Client: A phenylalanine sits in a loop near the end of my target, a DUF2442 domain-containing protein from Bacillota. The site spans that loop and neighbouring strands.

The target sequence: MYPRPKEVEYINEYKLLVTFDNMEKRIFNAEELLNDKWFVSLKNKGIFKNARIKYKTLEWPNGVDICPDDLYELSKPFIN

My starting minibinder, 78 residues long: SISLEDVFLIMIHSFNKRPAAEAKKMLQEMLEEMKGHDSPHIVRNKEILEETIKMVDKGLSNEEIVAILEAKLAEVKQ

Modelled complex:
Amino acid sequence: MYPRPKEVEYINEYKLLVTFDNMEKRIFNAEELLNDKWFVSLKNKGIFKNARIKYKTLEWPNGVDICPDDLYELSKPFIN
Amino acid sequence: SISLEDVFLIMIHSFNKRPAAEAKKMLQEMLEEMKGHDSPHIVRNKEILEETIKMVDKGLSNEEIVAILEAKLAEVKQ
Repeated sequence: MYPRPKEVEYINEYKLLVTFDNMEKRIFNAEELLNDKWFVSLKNKGIFKNARIKYKTLEWPNGVDICPDDLYELSKPFIN
Repeated sequence: SISLEDVFLIMIHSFNKRPAAEAKKMLQEMLEEMKGHDSPHIVRNKEILEETIKMVDKGLSNEEIVAILEAKLAEVKQ
């Protein structure tokens, strides 16, 4: 239903630049998620910086992932 | 929408990571996404993107561009 992530780049702090398969680029800021038990391990920058796209899903080296629809909805578009 | 701070961070990252021509291409893609949107904060985002593209066209090095962008970012964060 929502666009799926295609590429990801670490930018700064807890922010990722994500390119989606509709060619849209969005900024995902994970900072507020770090209070969630599932995401708290991402406070480790060595883990966070190494985000990658696998099977149309954003994941980190320790096995943490985020629902692609949540990723799209939580990320900031360049407009709106 | 993304903030002016986010625009600076993306630009600084791009010029630190890739050749000027490729960084310029990314900035042009960002401008294309903003085309037709005229709210004041979008206008400011477009202006800094355009100014930065001009720095590339004038032949400034990536290091010179990053230094300018970091100084401007520091002003925005105050």

Consultant: That residue is the target's Phe78. Every structure and outcome here is a computer prediction, not a measurement. Each design is compared with its parent, the best binder so far.

Client: First, Arg18Tyr + Met30Ser. The binder's loop residue Arg18 forms a salt bridge with target Glu9, and Met30, in helix 2, rests against target Phe78. True or false: this makes a weaker binder.

Consultant: True, it is predicted to be weaker, with no reliable placement on the target. Losing either the charge pair or the long nonpolar side chain could explain that.

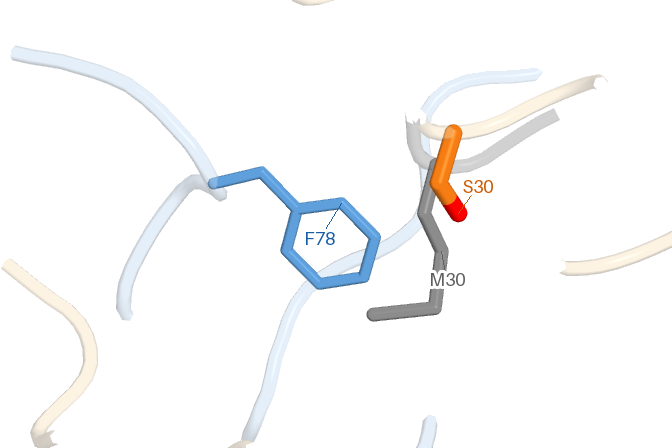
Met30Ser near target Phe78, overlaid on the parent's pose, with the old side chain gray, the new one orange and target residues blue. In every panel, a dashed line is a polar contact in that particular model; the text goes by what most predictions agree on, which may be fewer bonds.

Client: Glu33, in helix 2, touches target Phe78 and hydrogen-bonds to the backbone of target Lys25. Does the Glu33Gln variant hold on more tightly?

Consultant: Seemingly yes, by prediction, and it becomes the parent. Gln33 keeps the Phe78 contact, though not the hydrogen bond. A neutral amide may sit more comfortably near the ring and target Glu24.

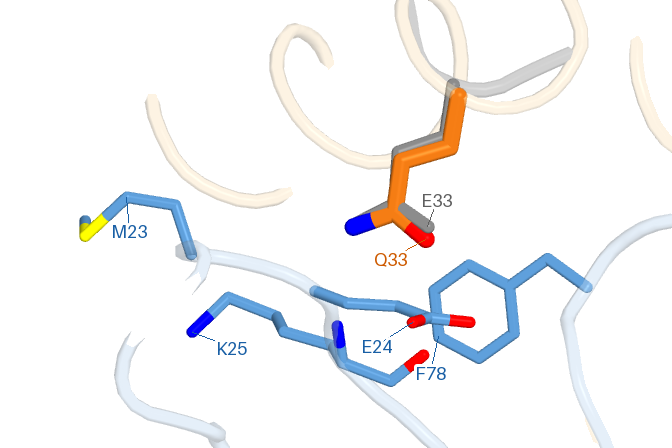
Glu33Gln with target Met23, Glu24, Lys25 and Phe78.

Client: Ile2, in the opening loop, touches target Ile27, Lys76 and Phe78 and shares a backbone hydrogen bond with Pro77. Ile10, in helix 1, meets target Leu17, Ile27 and Phe78. Does Ile2Thr + Ile10Met weaken or strengthen the association?

Consultant: It is predicted to weaken it greatly, leaving the pose uncertain. Polar threonine and flexible methionine may each fit this hydrophobic patch poorly.

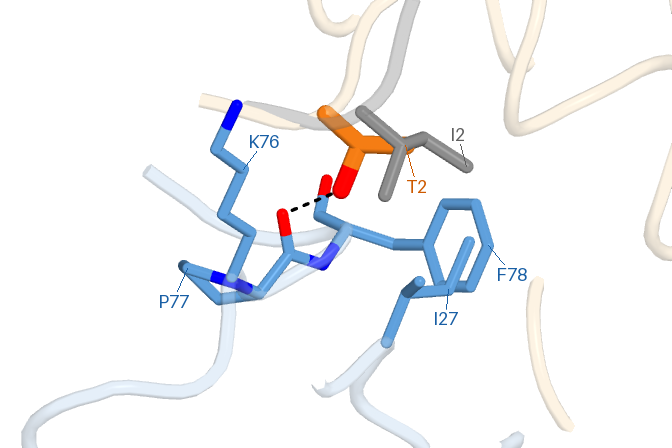
Ile2Thr with target Ile27, Lys76, Pro77 and Phe78.

Client: Ile2 and Gln33 both touch target Phe78. Does the binder bind better with Ile2Val + Gln33Val?

Consultant: No, worse in the prediction, and no dependable pose emerges. Both side chains get shorter, so either might fall short of the target.

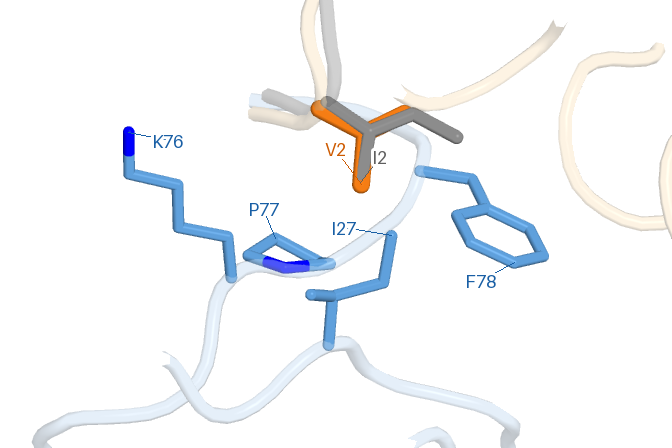
Ile2Val with target Ile27, Lys76, Pro77 and Phe78.

Client: Ser1 lies against target Ile79 and shares a backbone hydrogen bond with Asn80, while Leu9, in helix 1, touches target Asn12. Is Ser1Arg + Leu9Met worth pursuing for binding?

Consultant: No, it is expected to bind worse, and its placement is unclear. Arginine may crowd the target's tail, but Met9 could also be responsible.

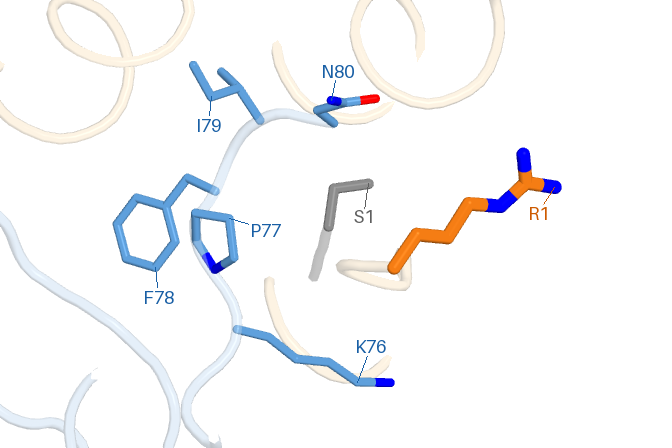
Ser1Arg overlaid on the parent's pose, with target residues Lys76 through Asn80.

Client: Ile10 sits on the target's hydrophobic patch, and Arg18 pairs with target Glu9. True or false: Ile10Tyr + Arg18Ile makes a weaker binder.

Consultant: True, far weaker as modelled, with no trustworthy pose. Tyrosine may be too bulky for the patch, and isoleucine cannot form a salt bridge.

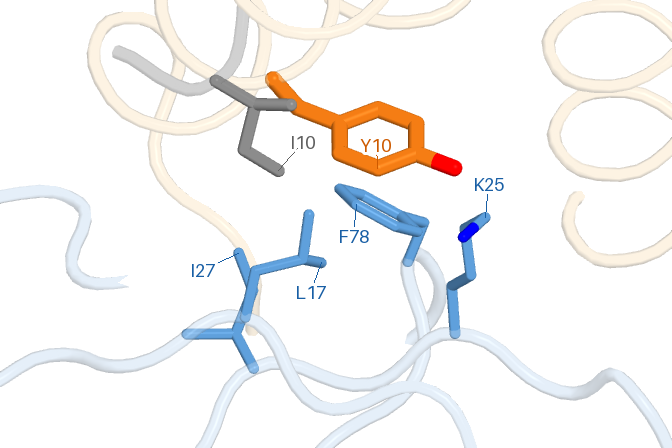
Ile10Tyr with target Leu17, Lys25, Ile27 and Phe78.

Client: The binder's Lys17, in helix 1, has no steady target contact. Met26, in helix 2, touches the target's Leu17. Does Lys17Val + Met26Leu hold on more tightly?

Consultant: Seemingly yes, in the model, so both carry forward. Leu26 reaches target Leu17 and Lys25, and Val17 grazes target Glu9. The binder's His13 now leans on Glu9, and Gln33 hydrogen-bonds to the Lys25 backbone. Leucine may seat helix 2 more snugly, though either mutation could be helping.

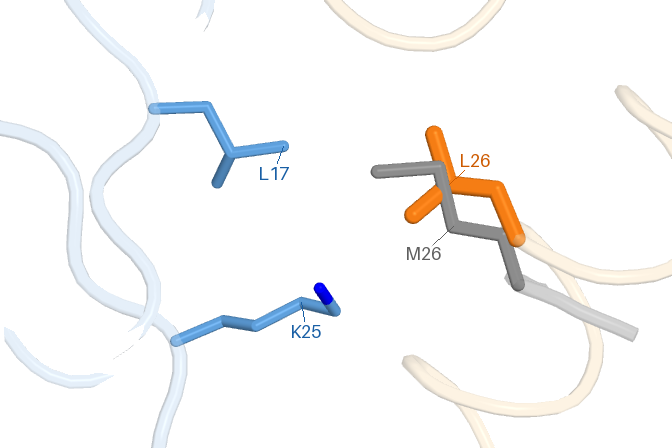
Met26Leu with target Leu17 and Lys25.

Client: Neither Phe8 in helix 1 nor Glu50 in helix 3 steadily touches the target. Does Phe8Leu + Glu50Asn weaken or strengthen the association?

Consultant: The prediction is that it strengthens it, making this the parent. Both positions stay off the interface, but the binder's Asp6 gains a salt bridge with target Lys76. The effect is probably indirect.

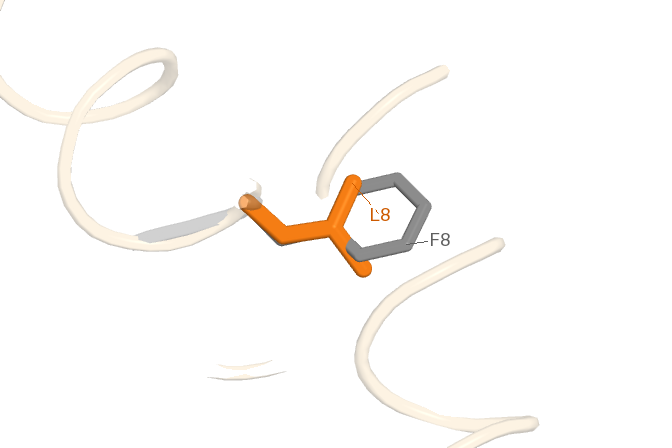
Phe8Leu, with no target residue close enough to draw.

Client: Met11 in helix 1 and Ile48 in helix 3 also lack steady target contacts. Does the binder bind better with Met11Ala + Ile48Met?

Consultant: Yes, computed binding is better, and both are kept. Neither new residue engages the target, so the contacts don't explain the gain.

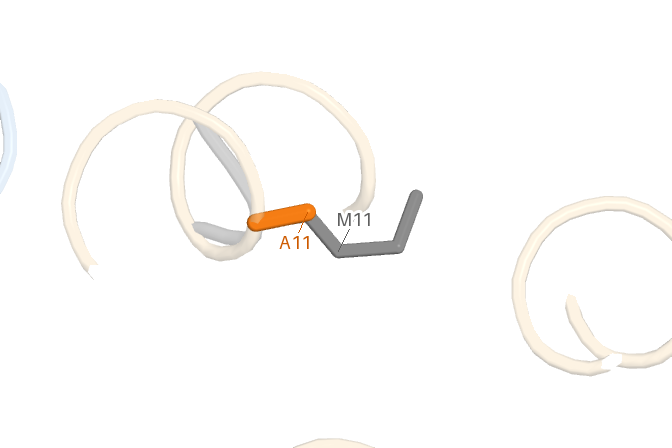
Met11Ala, with no target residue within drawing range.

Client: Ser1 touches target Ile79, and Asn50 is off the interface. Is Ser1Gln + Asn50Arg worth pursuing?

Consultant: No, predicted binding is far worse. Gln1 still touches Ile79 and Arg50 makes no steady contact, so the cause isn't evident.

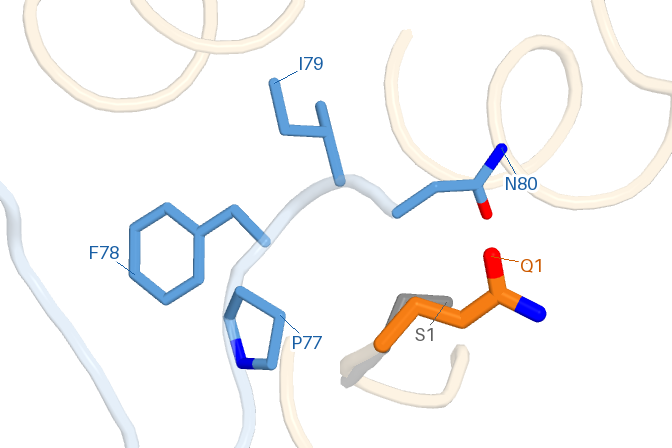
Ser1Gln with target Pro77, Phe78, Ile79 and Asn80.

Client: Now Arg18Tyr alone, at the salt bridge with target Glu9. True or false: it makes a weaker binder.

Consultant: True, and the predicted loss is large. Tyr18 lies against Glu9 and hydrogen-bonds to it, but a neutral hydroxyl apparently cannot replace the positive charge. Elsewhere, the binder's Ser1 and Ile10 gain contacts, while Gln33 loses target Glu24 and its hydrogen bond to the Met23 backbone.

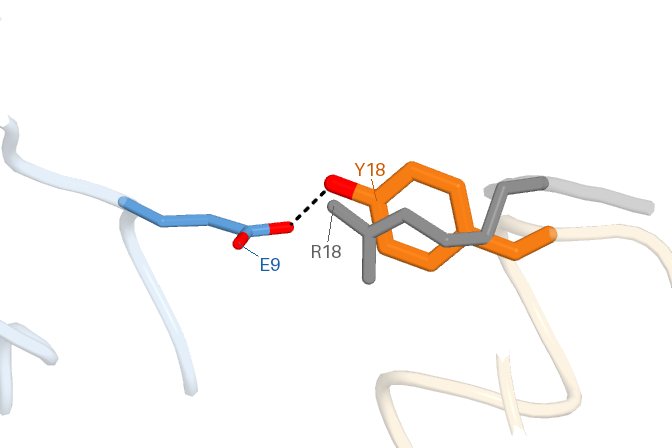
Arg18Tyr with target Glu9.

Client: Ile10 now touches target Ile11, Leu17 and Ile27, and the binder's loop residue Ser39 brushes target Asn80. Does Ile10Phe + Ser39Thr hold on more tightly?

Consultant: Seemingly not; its modelled grip loosens sharply and the pose becomes doubtful. I suspect the ring is too large for that space, though Thr39 may contribute.

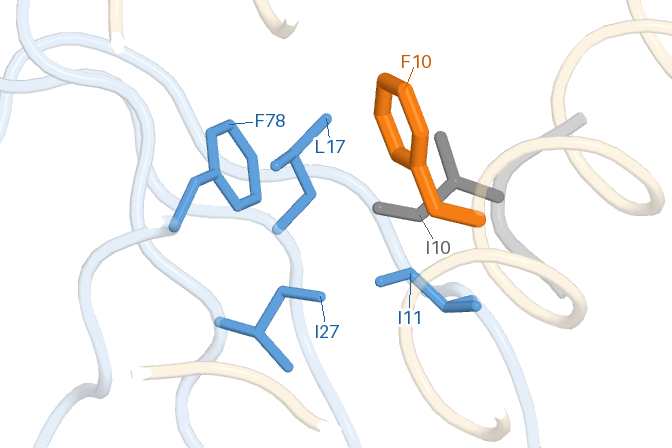
Ile10Phe with target Ile11, Leu17, Ile27 and Phe78.

Client: His13, in helix 1, touches target Glu9 and Ile11 and hydrogen-bonds to Glu9 and the Tyr10 backbone. Met30 lies on target Phe78. Does His13Tyr + Met30Ser weaken or strengthen the association?

Consultant: It weakens it severely in the prediction, with no settled placement. Tyrosine probably cannot reproduce histidine's hydrogen bonds, and serine would cover little of Phe78. Either could account for it.

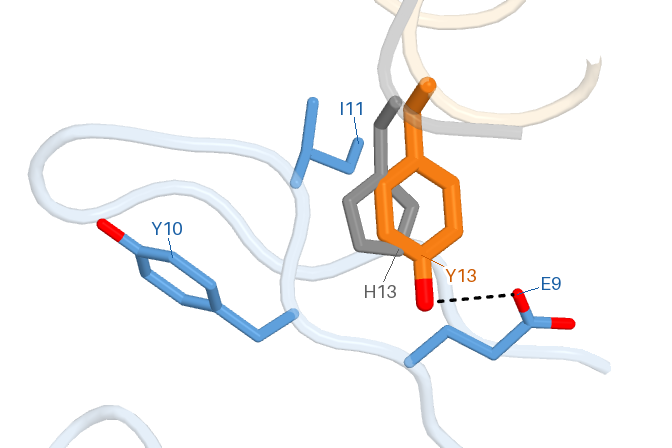
His13Tyr with target Glu9, Tyr10 and Ile11.

Client: Staying with Met30 and its contact with target Phe78, does the binder bind better with Met30Gln alone?

Consultant: No, it is predicted to bind much worse. Gln30 still reaches Phe78, and the binder's Ser1, Ile10 and Met34 gain contacts along the target's tail. However, Ile10 and Leu26 lose target Leu17, and Glu29 loses a contact with target Lys25. Glutamine is about as long as methionine, so polarity is the likely problem.

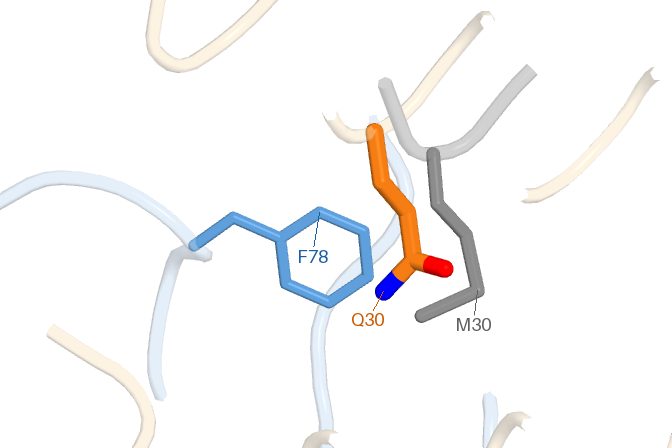
Met30Gln with target Phe78.

Client: Ser1 rests against target Ile79. Is Ser1Gln by itself worth pursuing?

Consultant: No, computed binding is far worse, even without Asn50Arg. Gln1 leaves Ile79 and only skims target Lys76, Pro77 and Asn80, while Gln33 loses its hydrogen bond to the target's Met23 backbone. A longer side chain may unsettle the fit of the two chain ends.

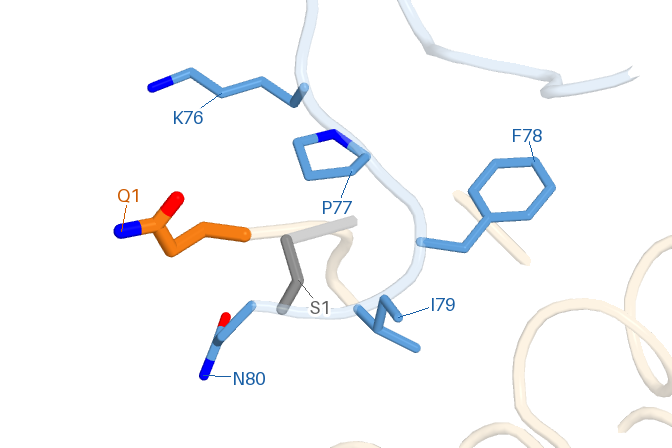
Ser1Gln with target residues Lys76 through Asn80.

Client: Lys54 in helix 3 and Ala71 in helix 4 have no steady target contacts. True or false: Lys54Ala + Ala71Gly makes a weaker binder.

Consultant: False, it is predicted to be stronger, and becomes the parent. Both positions remain off the interface, so the contacts offer no explanation.

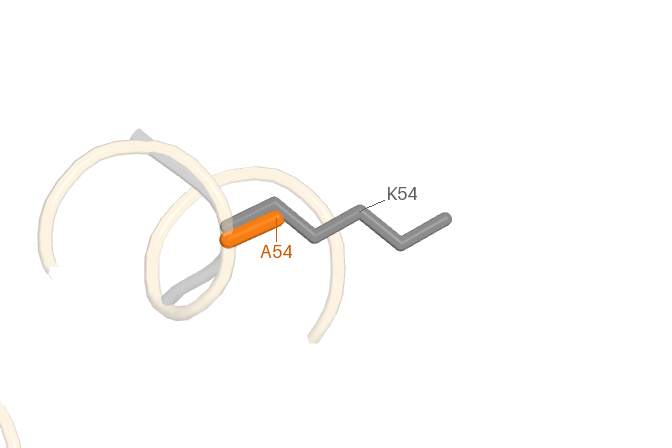
Lys54Ala, with no target residue near enough to show.

Client: In this parent Ser1 touches target Ile79 and Asn80, while Glu22, in helix 2, has no steady partner on the target. Does Ser1Gln + Glu22Ala hold on more tightly?

Consultant: Seemingly not; its predicted grip is much looser. Gln1 keeps both contacts and Ala22 adds none, so they reveal no cause. Ser1Gln is the likelier culprit, given its result alone.

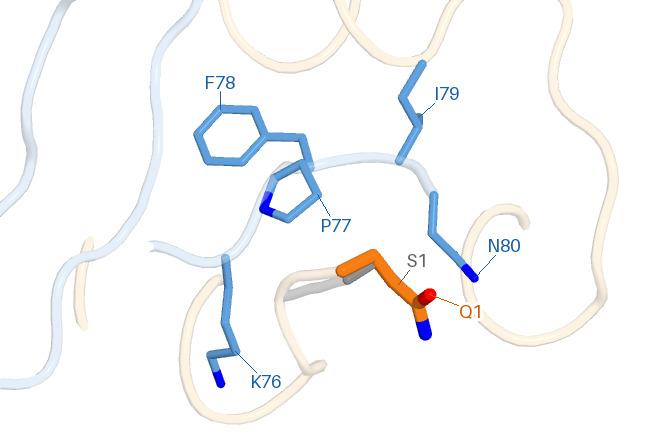
Ser1Gln beside target Lys76, Pro77, Phe78, Ile79 and Asn80.

Client: Ile10 touches target Ile11, Leu17 and Ile27, and Ile42, in helix 3, touches target Ile79. Does Ile10Leu + Ile42Leu weaken or strengthen the association?

Consultant: It weakens it greatly, as modelled. Leu42 keeps Ile79, but Leu10 loses Ile27, which the binder's Asp6 now touches. Helix 2 also gives up contacts with target Leu17, Met23 and Lys25. Isoleucine's branching may matter here, although the two mutations can't be separated.

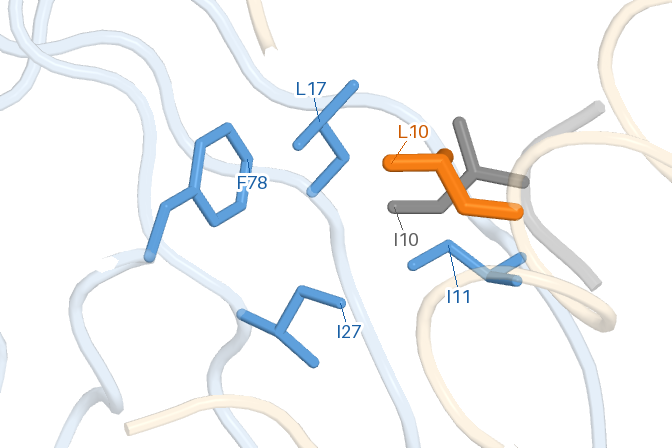
Ile10Leu with target Ile11, Leu17, Ile27 and Phe78.

Client: Met30 meets target Phe78, and the binder's loop residue His37 meets target Ile79. Does the binder bind better with Met30Tyr + His37Met?

Consultant: No, far worse by prediction, and it cannot be placed reliably. A rigid tyrosine may not fit where methionine bends around Phe78, or the loss of His37 may matter.

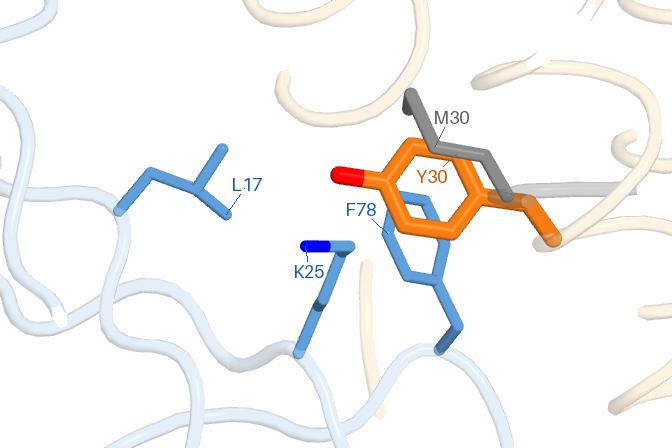
Met30Tyr with target Leu17, Lys25 and Phe78.

Client: Which design is best overall, and what does this target want?

Consultant: The best combines Phe8Leu + Met11Ala + Lys17Val + Met26Leu + Glu33Gln + Ile48Met + Glu50Asn + Lys54Ala + Ala71Gly. It is predicted to bind far better than the starting binder, with a confidently modelled interface.

Its sequence: SISLEDVLLIAIHSFNVRPAAEAKKLLQEMLEQMKGHDSPHIVRNKEMLNETIAMVDKGLSNEEIVAILEGKLAEVKQ

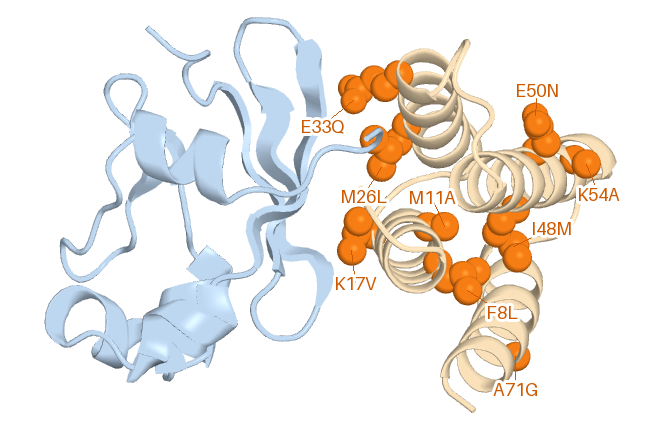
The final complex, with the target pale blue, the binder pale orange and side chains that differ from the start as orange spheres.

Consultant: The predictions favor nonpolar side chains of moderate size over the target's Ile11, Leu17, Ile27, Phe78 and Ile79. The binder supplies Ile2, Ile10, Leu26, Met30, Met34 and Ile42, with His37 also against Ile79. Every design replacing Ile2 or Ile10 fares worse, though always with a second mutation present.

Around that patch, they favor matched polar partners: Arg18 and His13 for target Glu9, Asp6 for target Lys15 and Lys76, Glu29 for target Lys25, and neutral Gln33 for the backbone of target Met23 and Lys25. Position 1 appears to suit a small serine.

The clearest things to avoid are glutamine at binder position 1 or 30 and tyrosine at 18, each costly alone. Aromatic rings at 10 or 30 also look unfavorable, on less direct evidence. Positions off the interface are worth varying, since several predicted gains arise there.